Target, a nucleotidyltransferase domain-containing protein from Eubacteriales: MKTMVKAREQAMKRLYGLLELQKDLEQRFDPNQYNIFVFGSYITVNYIEGVSDIDVAVYTEDFDLYKKISLYIEEYFEKRQVKSDIFRIFISYDTAGWP

Starting binder, a nanobody (VHH): QVQLVESGGGLVQPGGSLRLSCAASGFTYNSLYDNWVRQPPGKGLEWVSGIFSGISKTTYADSVEGRFTIIRDNDKKMVYLQMTSLKTEDTAVYYCAKDRVILLGRGLTVLLPGSEGQGTQVTVSS

Predicted starting complex, target first:
């Protein structure tokens, strides 16, 4: 139906926005000192504009870096009218061997 | 390929409780983030809950927070969804989902629900 095609287009648009965010973060912060994970519904067709938020986990060993990154991400999404739920994690993914 | 098997669904009255189970088999169980999703009758998939295994950090959709608890047992290779205070709007087929990883350059990763099991039906009715 029309709504499914539009939902897929909006999900792809959100994914391109995340790629833009990744480039912005890499220019501002040293990517060897953090990993950021976006999860939940944000880039799925089930995301609901104005209702759903973006869920973000930030791996850092440096709490001051966490605060700077989380503030940047929060402002990035606030400008786009998206509420963010950001929390810190102390264990990153071992991505070696992932498909 | 990892196979996921959900169980524990059933018919329950409003206010009741159920515990859903998700068993993983096949390849080495190695998931940092496990999910439950659900599909209400005639509707699309809705994310319910997730858990980061290493730090026991849990996340919940607003509609279930305070009522549902996601639990991971690494020794048994099991993930559970403990549901309490069930409502008729919780009626759905529930699926556990293993994450799928998309790397967006350095330092940013997207986690999506990947493989899904056959599902287990939960029906909440008076």
């Amino acid at each position: 139906m029309k709504t499914m095609v539009k939902a897929r287009e909006q999900a792809m648009k959100r994914l391109y926005g995340l790629l833009e965010l990744q480039k912005d973060l890499e220019q501002r912060f040293d990517p060897n000192q953090y990993n950021i994970f976006v999860f939940g519904s944000y880039i799925t067709v089930n995301y609901i504009e104005g209702v759903s938020d973006i869920d973000v986990a930030v791996y850092t060993e440096d709490f001051d870096l966490y605060k700077k990154i989380s503030l940047y991400i929060e402002e990035y999404f606030e400008k786009r009218q998206v509420k963010s739920d950001i929390f810190r994690i102390f264990i990153s993914y071992d991505t070696a061997g992932w498909p | 390929q990892v196979q996921l098997v959900e169980s524990g669904g059933g018919l329950v009255q409003p206010g009741g409780s159920l515990r859903l189970s998700c068993a993983a088999s096949g390849f080495t169980y190695n998931s940092l983030y496990d999910n439950w999703v659900r599909q209400p009758p005639g509707k699309g998939l809705e994310w319910v809950s997730g858990i980061f295994s290493g730090i026991s950090k849990t996340t919940y959709a607003d509609s279930v927070e305070g009522r549902f608890t996601i639990i991971r047992d690494n020794d048994k290779k099991m993930v559970y969804l403990q549901m309490t205070s069930l409502k008729t709007e919780d009626t759905a087929v529930y699926y556990c989902a293993k994450d799928r990883v998309i790397l967006l350059g350095r330092g940013l990763t997207v986690l999506l629900p990947g493989s899904e099991g056959q599902g287990t039906q939960v029906t909440v009715s008076s």

The site centres on a target strand that carries Ile36, Phe37, Val38 and Phe39. Binder residues 107 to 111 pair with it through backbone hydrogen bonds, while binder Leu104 and Leu108 lie against the target helix spanning Leu15 to Gln22. Binder Tyr33, Phe52 and Thr59 gather around target Phe39, and binder Ile55 and Lys57 reach target Ile89 and Phe87, respectively. Numbering is sequential along each chain and follows no antibody scheme, and all mutations are in the binder. The structures and the changes in binding are all computed predictions, with nothing measured at the bench.

Round 1 puts methionine in place of Leu108 and valine in place of Leu112, and the model rates the result more likely to bind than the start. Met108 keeps the leucine's contacts with target Leu21, Gln22 and Ile36 and also reaches Leu18, while Val112 stays on target Ile43. Binder Val101 leaves target Trp98. The longer, flexible methionine may fit the helix more fully, but neither mutation is tested alone. Both are carried forward.

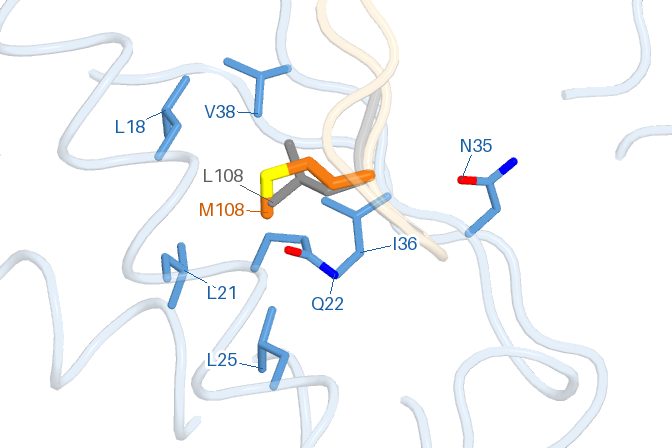
Methionine in place of Leu108 near target Leu18, Leu21, Gln22 and Ile36, with the old side chain gray, the new one orange and target residues blue. Here and below, any dashes link polar atoms that lie close in one sampled model; some don't hold up in repeat predictions, and the text doesn't count them.

In round 2, histidine in place of Asn30 leaves the predicted chance of binding about the same. The asparagine rests against target Asp94, whereas the histidine only grazes target Trp98. Neither contact appears to matter much, and Asn30 stays.

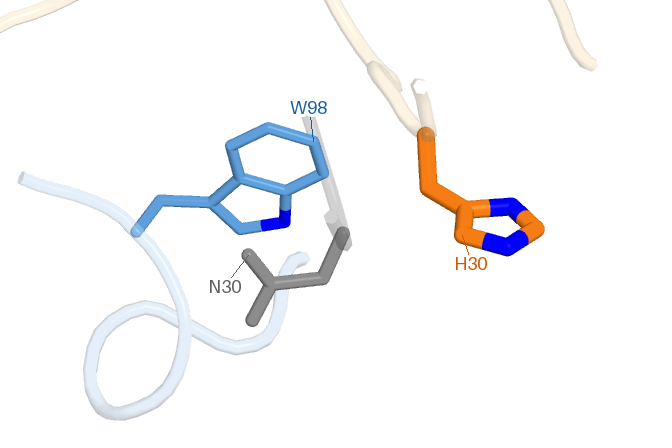
Histidine in place of Asn30 near target Trp98, with the old binder superimposed on the new pose.

With leucine in place of Tyr33, the round 3 design is, by the model, about as likely to bind as the best design so far. Leucine still covers target Phe39 but lacks the tyrosine's hydrogen bond to the backbone of target Gly40. This suggests that nonpolar contact is the main contribution of the position. The mutation is not kept.

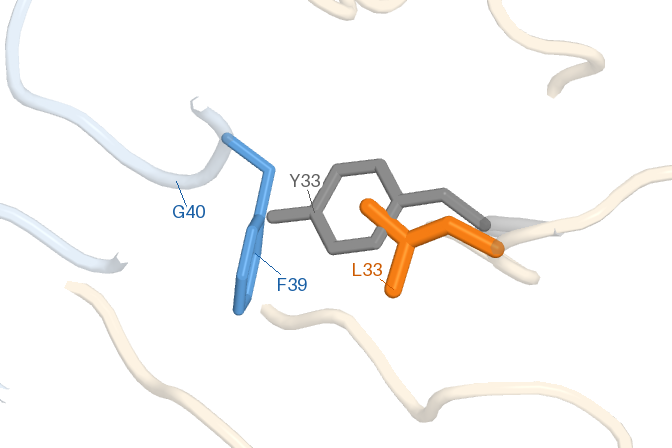
Leucine in place of Tyr33 beside target Phe39 and Gly40.

Round 4 tries valine in place of Leu104, with no appreciable change in predicted binding. The shorter side chain retains target Leu18 and Leu19 and exchanges Leu15 for Gln22. This hydrophobic helix face seems to accept either aliphatic residue, and Leu104 remains.

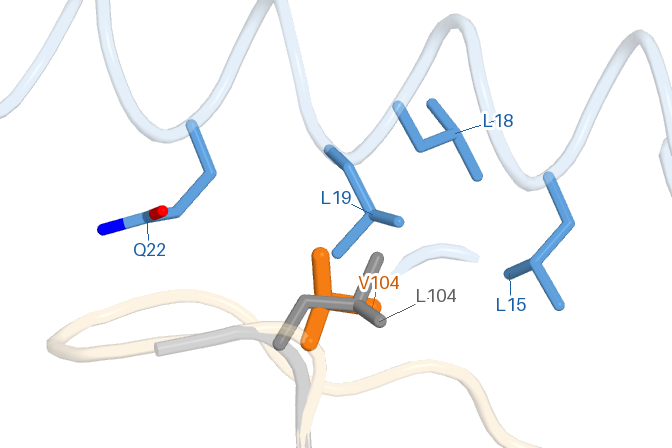
Valine in place of Leu104 with target Leu15, Leu18, Leu19 and Gln22.

Round 5 combines proline in place of Arg106 with leucine in place of Met108, and the model finds binding about equally likely. Proline preserves the backbone hydrogen bond to target Gln22 and the contact with Pro31, and it adds Glu26. Leu108 gives up target Leu18. Unless the two effects cancel, neither the arginine's charge nor the methionine's reach is essential. Neither mutation is adopted.

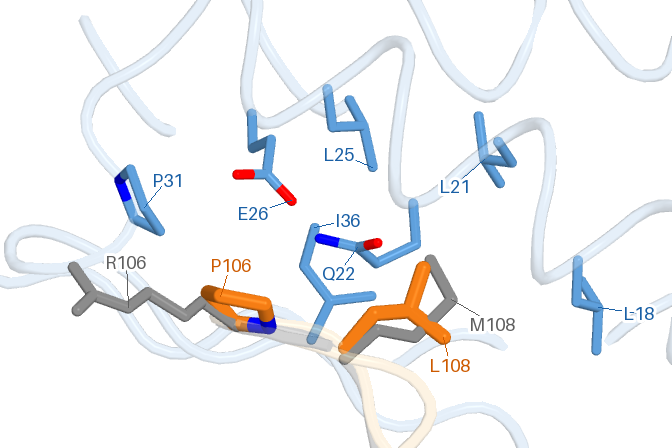
Proline in place of Arg106 and leucine in place of Met108, with target Leu18, Gln22, Glu26, Pro31 and Ile36.

Arginine in place of Gly105, in round 6, makes little difference to the modelled likelihood of binding. Glycine only brushes target Gln22, whereas arginine lies along Leu19, Gln22 and Lys23 and forms a salt bridge with Glu26. Binder Asp99 and Val101 also pick up target Tyr93. The added contacts bring no evident benefit, perhaps because ordering and desolvating an arginine offsets them, and Gly105 stays.

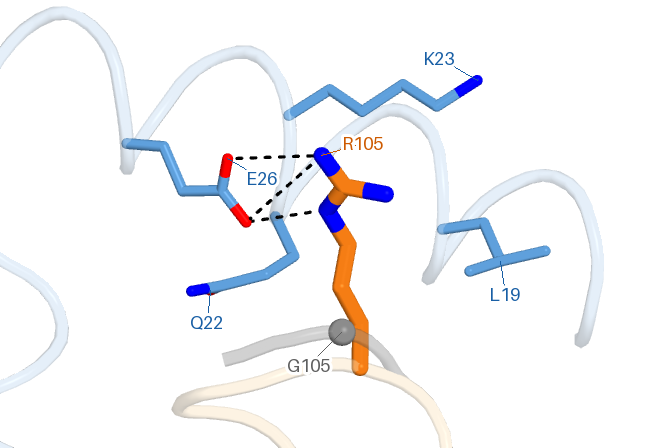
Arginine in place of Gly105 alongside target Leu19, Gln22, Lys23 and Glu26.

Round 7 introduces glutamine in place of Arg106 and lysine in place of Leu111, giving a design the model considers far less likely to bind. Beforehand, Arg106 meets target Gln22 and Pro31, and Leu111 pairs with the backbone of target Val38 and leans on Phe39. Afterwards the binder cannot be placed reliably. Since position 106 tolerates proline, a charge beside the aromatic strand is the likelier cause, though it is not isolated. Both mutations are dropped.

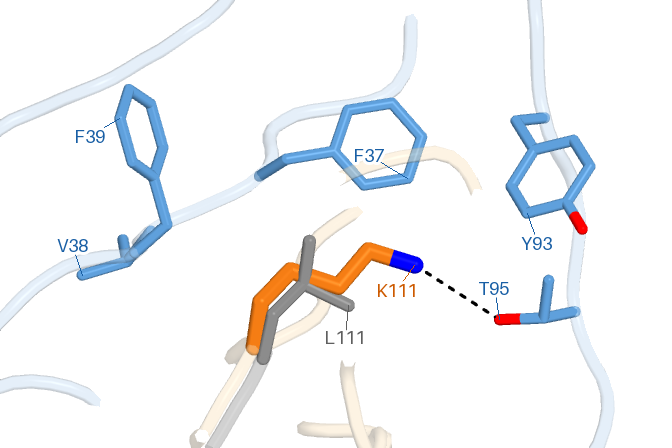
Lysine in place of Leu111, with target Phe37, Val38, Phe39 and Tyr93.

In round 8, valine in place of Thr59 makes the binder more likely to bind, by the model. Threonine touches target Phe39 and Asp55, and valine keeps only Phe39. Exchanging a hydroxyl for a methyl group plausibly suits that aromatic ring. The pose also shifts, so the benefit may not be wholly local: binder Leu32 gains target Ile91, binder Pro113 gains target Thr44, and binder Lys57 loses a salt bridge to target Asp85. Val59 joins the best design so far.

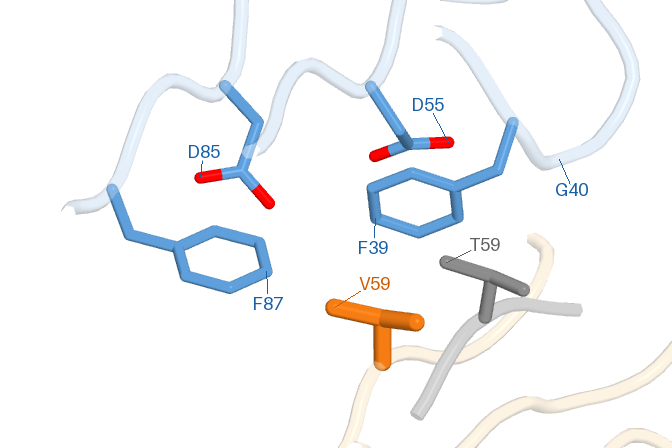
Valine in place of Thr59 near target Phe39, Gly40 and Asp55.

Round 9 places serine in place of Phe52 and tyrosine in place of Ser53, and predicted binding becomes much less likely. Phe52 sits among target Phe39, Ala57, Phe87 and Ile89, while Ser53 scarcely reaches target Ile91. The variant has no dependable pose. Removing a large ring from this hydrophobic patch is a reasonable explanation, although the bulky tyrosine could also interfere. The pair is set aside.

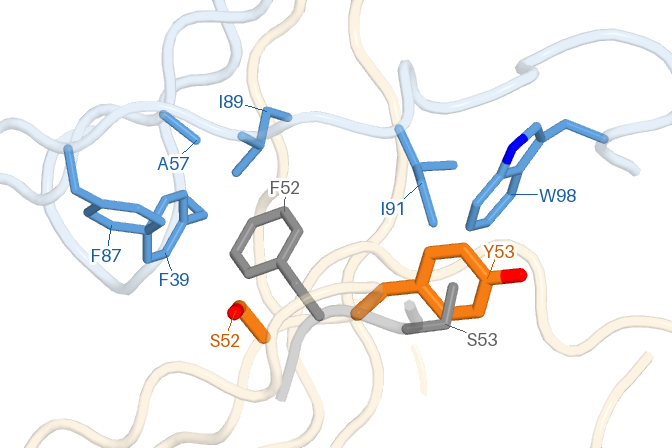
Serine in place of Phe52 and tyrosine in place of Ser53, with target Phe39, Ala57, Phe87, Ile89 and Ile91.

The round 10 design, with glutamate in place of Ser53 and leucine in place of Gly105, is less likely to bind according to the model. Both original residues make only glancing contact. Glu53 now has a backbone hydrogen bond with target Tyr93, and Leu105 rests on target Leu19 and Gln22. However, the binder moves, and despite gains elsewhere its Leu104 loses target Leu15 and Leu18. That displacement may outweigh the new contacts. Neither mutation is retained.

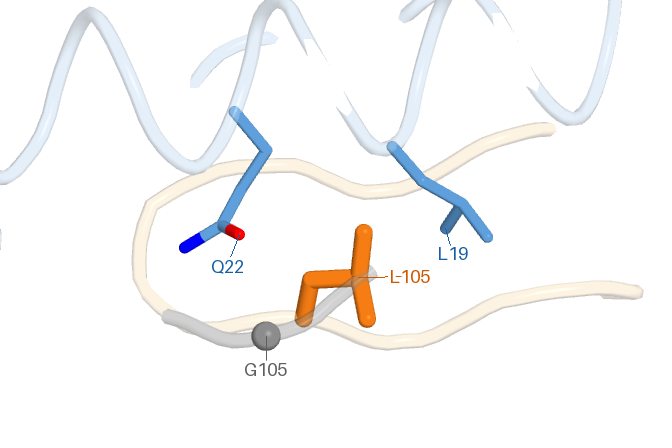
Leucine in place of Gly105 beside target Leu19 and Gln22.

Round 11 tests leucine in place of Gly54, which raises the computed likelihood of binding. Glycine barely reaches target Trp98, whereas leucine settles against target Phe37, probably shielding more of the central strand from water. Binder Tyr33 gains a hydrogen bond to target Gly40 and binder Trp47 engages target Thr44 and Asn46, while some contacts lapse, including that of binder Phe52 with target Phe87. Leu54 is carried forward.

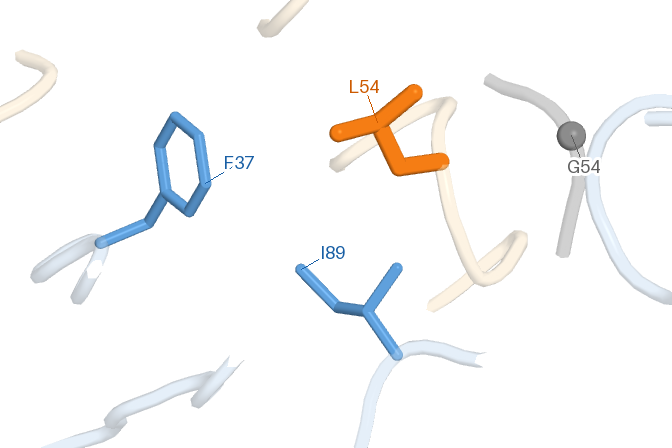
Leucine in place of Gly54 near target Phe37 and Ile89, with the old binder overlaid on the new pose.

In round 12, alanine in place of Val110 and leucine in place of Val112 leave the design far less likely to bind in the model. Both valines lie against target Ile43. Leu112 maintains that contact, but Ala110 only skims target Val38 and Ile43, and binder Phe52 comes off target Phe39. Because Leu112 is the starting residue and keeps its partner, lost bulk at 110 is the stronger suspect, without being proven. Both valines stay.

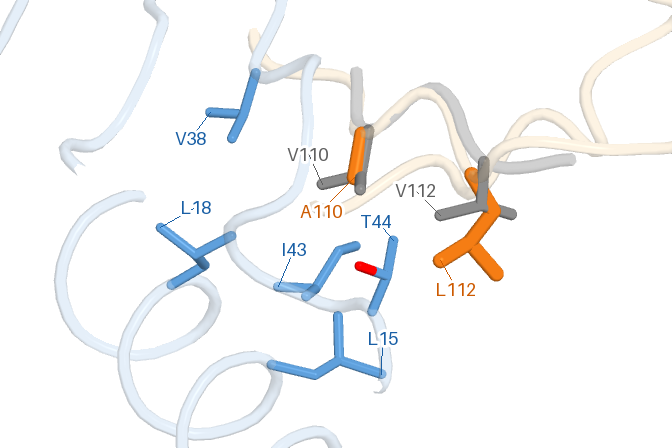
Alanine in place of Val110 and leucine in place of Val112, with target Val38, Ile43 and Thr44.

Alanine in place of Tyr33, in round 13, sharply lowers the predicted chance of binding. The contact with target Phe39 and the hydrogen bond to Gly40 both disappear, and binder Leu54 slips off target Phe37. Leucine at position 33 also lacks the hydrogen bond yet is tolerated in an earlier design, so the missing hydrophobic bulk probably explains the loss. Tyr33 is retained.

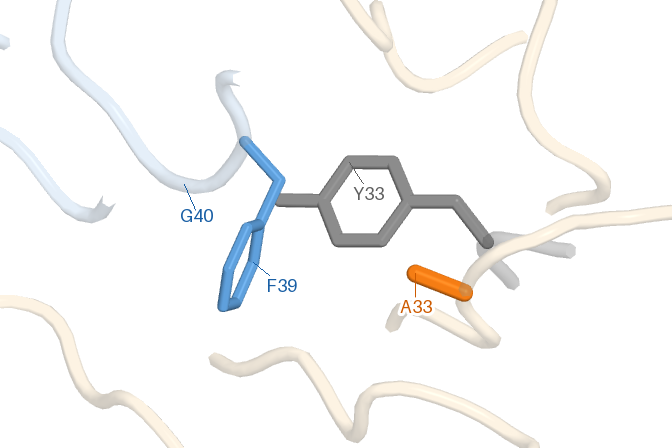
Alanine in place of Tyr33 beside target Phe39 and Gly40.

Round 14 puts glutamine in place of Thr109, and the model judges the variant about as likely to bind as before. The backbone pairing with target Ile36 and Val38 persists, as does contact with Phe37, and glutamine adds a hydrogen bond to target Asn35. The position seems to act mainly through its backbone. Thr109 stays.

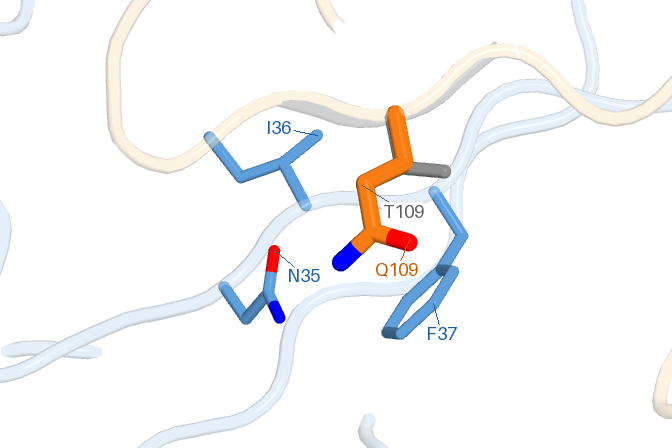
Glutamine in place of Thr109 along target Asn35, Ile36 and Phe37.

With histidine in place of Leu32 and arginine in place of Lys57, round 15 yields a design predicted to be much less likely to bind. Position 32 touches the target only lightly with either residue. Lys57 lies across target Phe39 and Phe87, whereas arginine keeps Phe87, leaves Phe39 and forms a salt bridge with Asp85. Binder Trp47 also loses target Thr44 and Asn46. The charge pair may draw the arginine away from useful packing, but the histidine could share responsibility. Both are discarded.

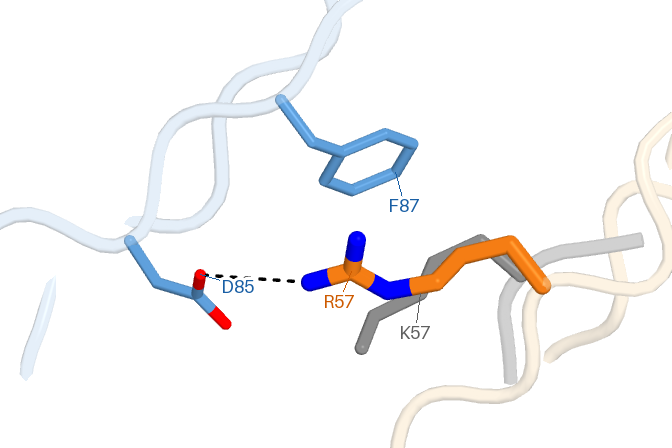
Arginine in place of Lys57 near target Asp85 and Phe87, with the old binder laid over the new pose.

Round 16 tries valine in place of Lys57, and by the model binding is far less likely. Valine contacts target Ile89 instead of Phe39 and Phe87, the pose changes, and binder Trp47 leaves target Gly40 and Ser41. A short, branched side chain apparently cannot span the aromatic rings as the long aliphatic stem of lysine does. Lys57 remains.

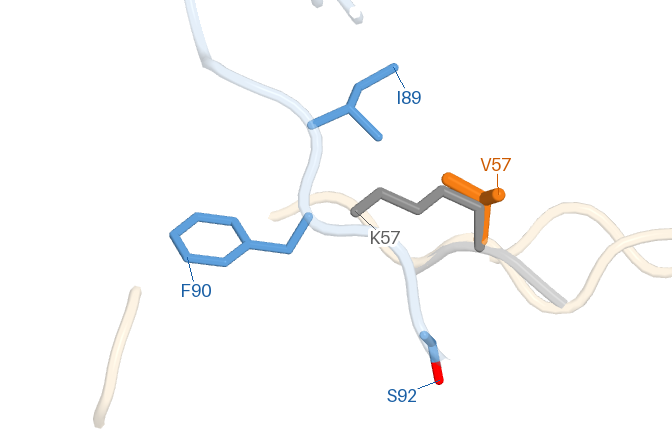
Valine in place of Lys57 near target Ile89, Phe90 and Ser92, with the old binder superimposed on the new pose.

In round 17, phenylalanine in place of Leu54 brings a large fall in the modelled likelihood of binding. The ring meets target Ile91 instead of Phe37, while binder Lys57 loses target Phe39 and binder Tyr33 loses its hydrogen bond. Both side chains are hydrophobic, so size and shape probably decide the fit here. Leu54 is kept.

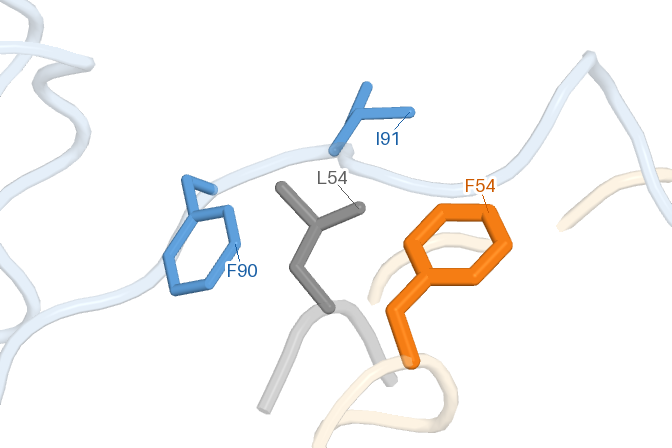
Phenylalanine in place of Leu54 near target Phe90 and Ile91, with the old binder overlaid on the new pose.

Round 18 pairs aspartate in place of Phe52 with tyrosine in place of Leu54, and the model rates the design far less likely to bind. In the best design so far, both positions touch target Phe37, and Phe52 also meets target Phe39, Ala57 and Ile89. No trustworthy pose emerges for the variant. Either mutation could suffice, since one brings charge to a nonpolar patch and the other resembles the unfavorable Phe54. Neither is carried forward.

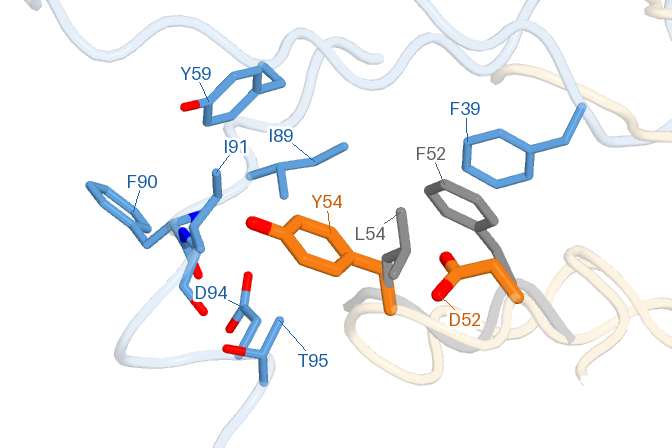
Aspartate in place of Phe52 and tyrosine in place of Leu54 near target Phe39, Ile89 and Ile91, with the variant laid onto the earlier design's pose.

Leucine in place of Ser56 and valine in place of Lys57, in round 19, make predicted binding much less likely. Ser56 has no consistent partner, and Leu56 only grazes target Thr95, Gly97 and Trp98. Val57 trades target Phe39 and Phe87 for Ile89 and Phe90 as the binder shifts. Valine alone already causes a large loss, and the leucine does not rescue it. Both mutations are rejected.

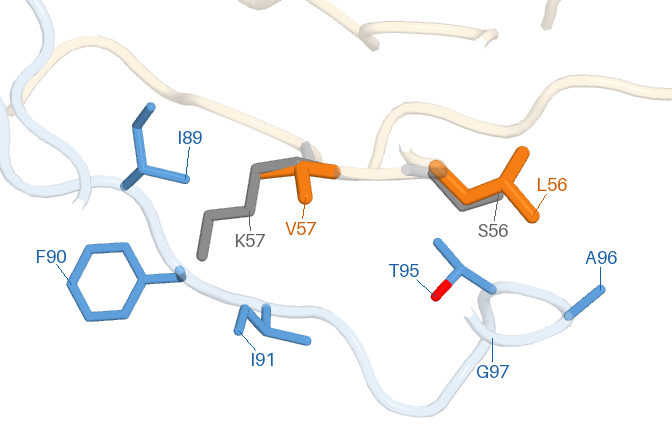
Leucine in place of Ser56 and valine in place of Lys57 near target Ile89, Phe90, Thr95 and Gly97, with the old binder laid over the new pose.

The best design overall is that of round 11, which differs from the start by Leu54, Val59, Met108 and Val112. The model finds it far more likely to bind than the starting nanobody, with moderate confidence in the predicted interface.

Final sequence: QVQLVESGGGLVQPGGSLRLSCAASGFTYNSLYDNWVRQPPGKGLEWVSGIFSLISKTVYADSVEGRFTIIRDNDKKMVYLQMTSLKTEDTAVYYCAKDRVILLGRGMTVLVPGSEGQGTQVTVSS

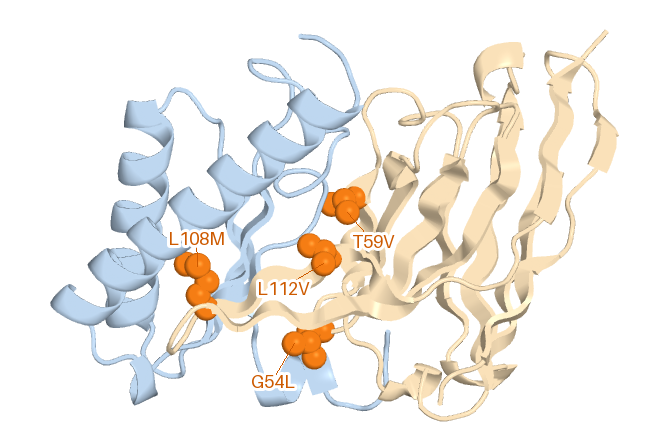
The whole final complex, with the target pale blue, the binder pale orange and the side chains that differ from the start as orange spheres.

The predictions favor a binder that pairs its backbone with target Ile36 and Val38 and covers target Phe37 and Phe39 with well-fitted nonpolar side chains. On the binder, single mutations support tyrosine or leucine at 33, leucine at 54, the long lysine at 57 and valine at 59. Paired mutations suggest, less directly, keeping phenylalanine at 52, valine at 110 against target Ile43, and leucine at 111. The target helix accepts leucine or valine at binder position 104, and Met108 with Val112 is favored as a pair. Binder positions 30, 105, 106 and 109 each tolerate a substitution, but an extra salt bridge at 105 or hydrogen bond at 109 brings no predicted gain.

The predictions argue against alanine at 33, an aromatic ring at 54 and valine at 57. With less certainty, they also disfavor small polar or charged residues at 52, arginine at 57, alanine at 110 and lysine at 111. What they reward most consistently is close hydrophobic fit around the target's central strand.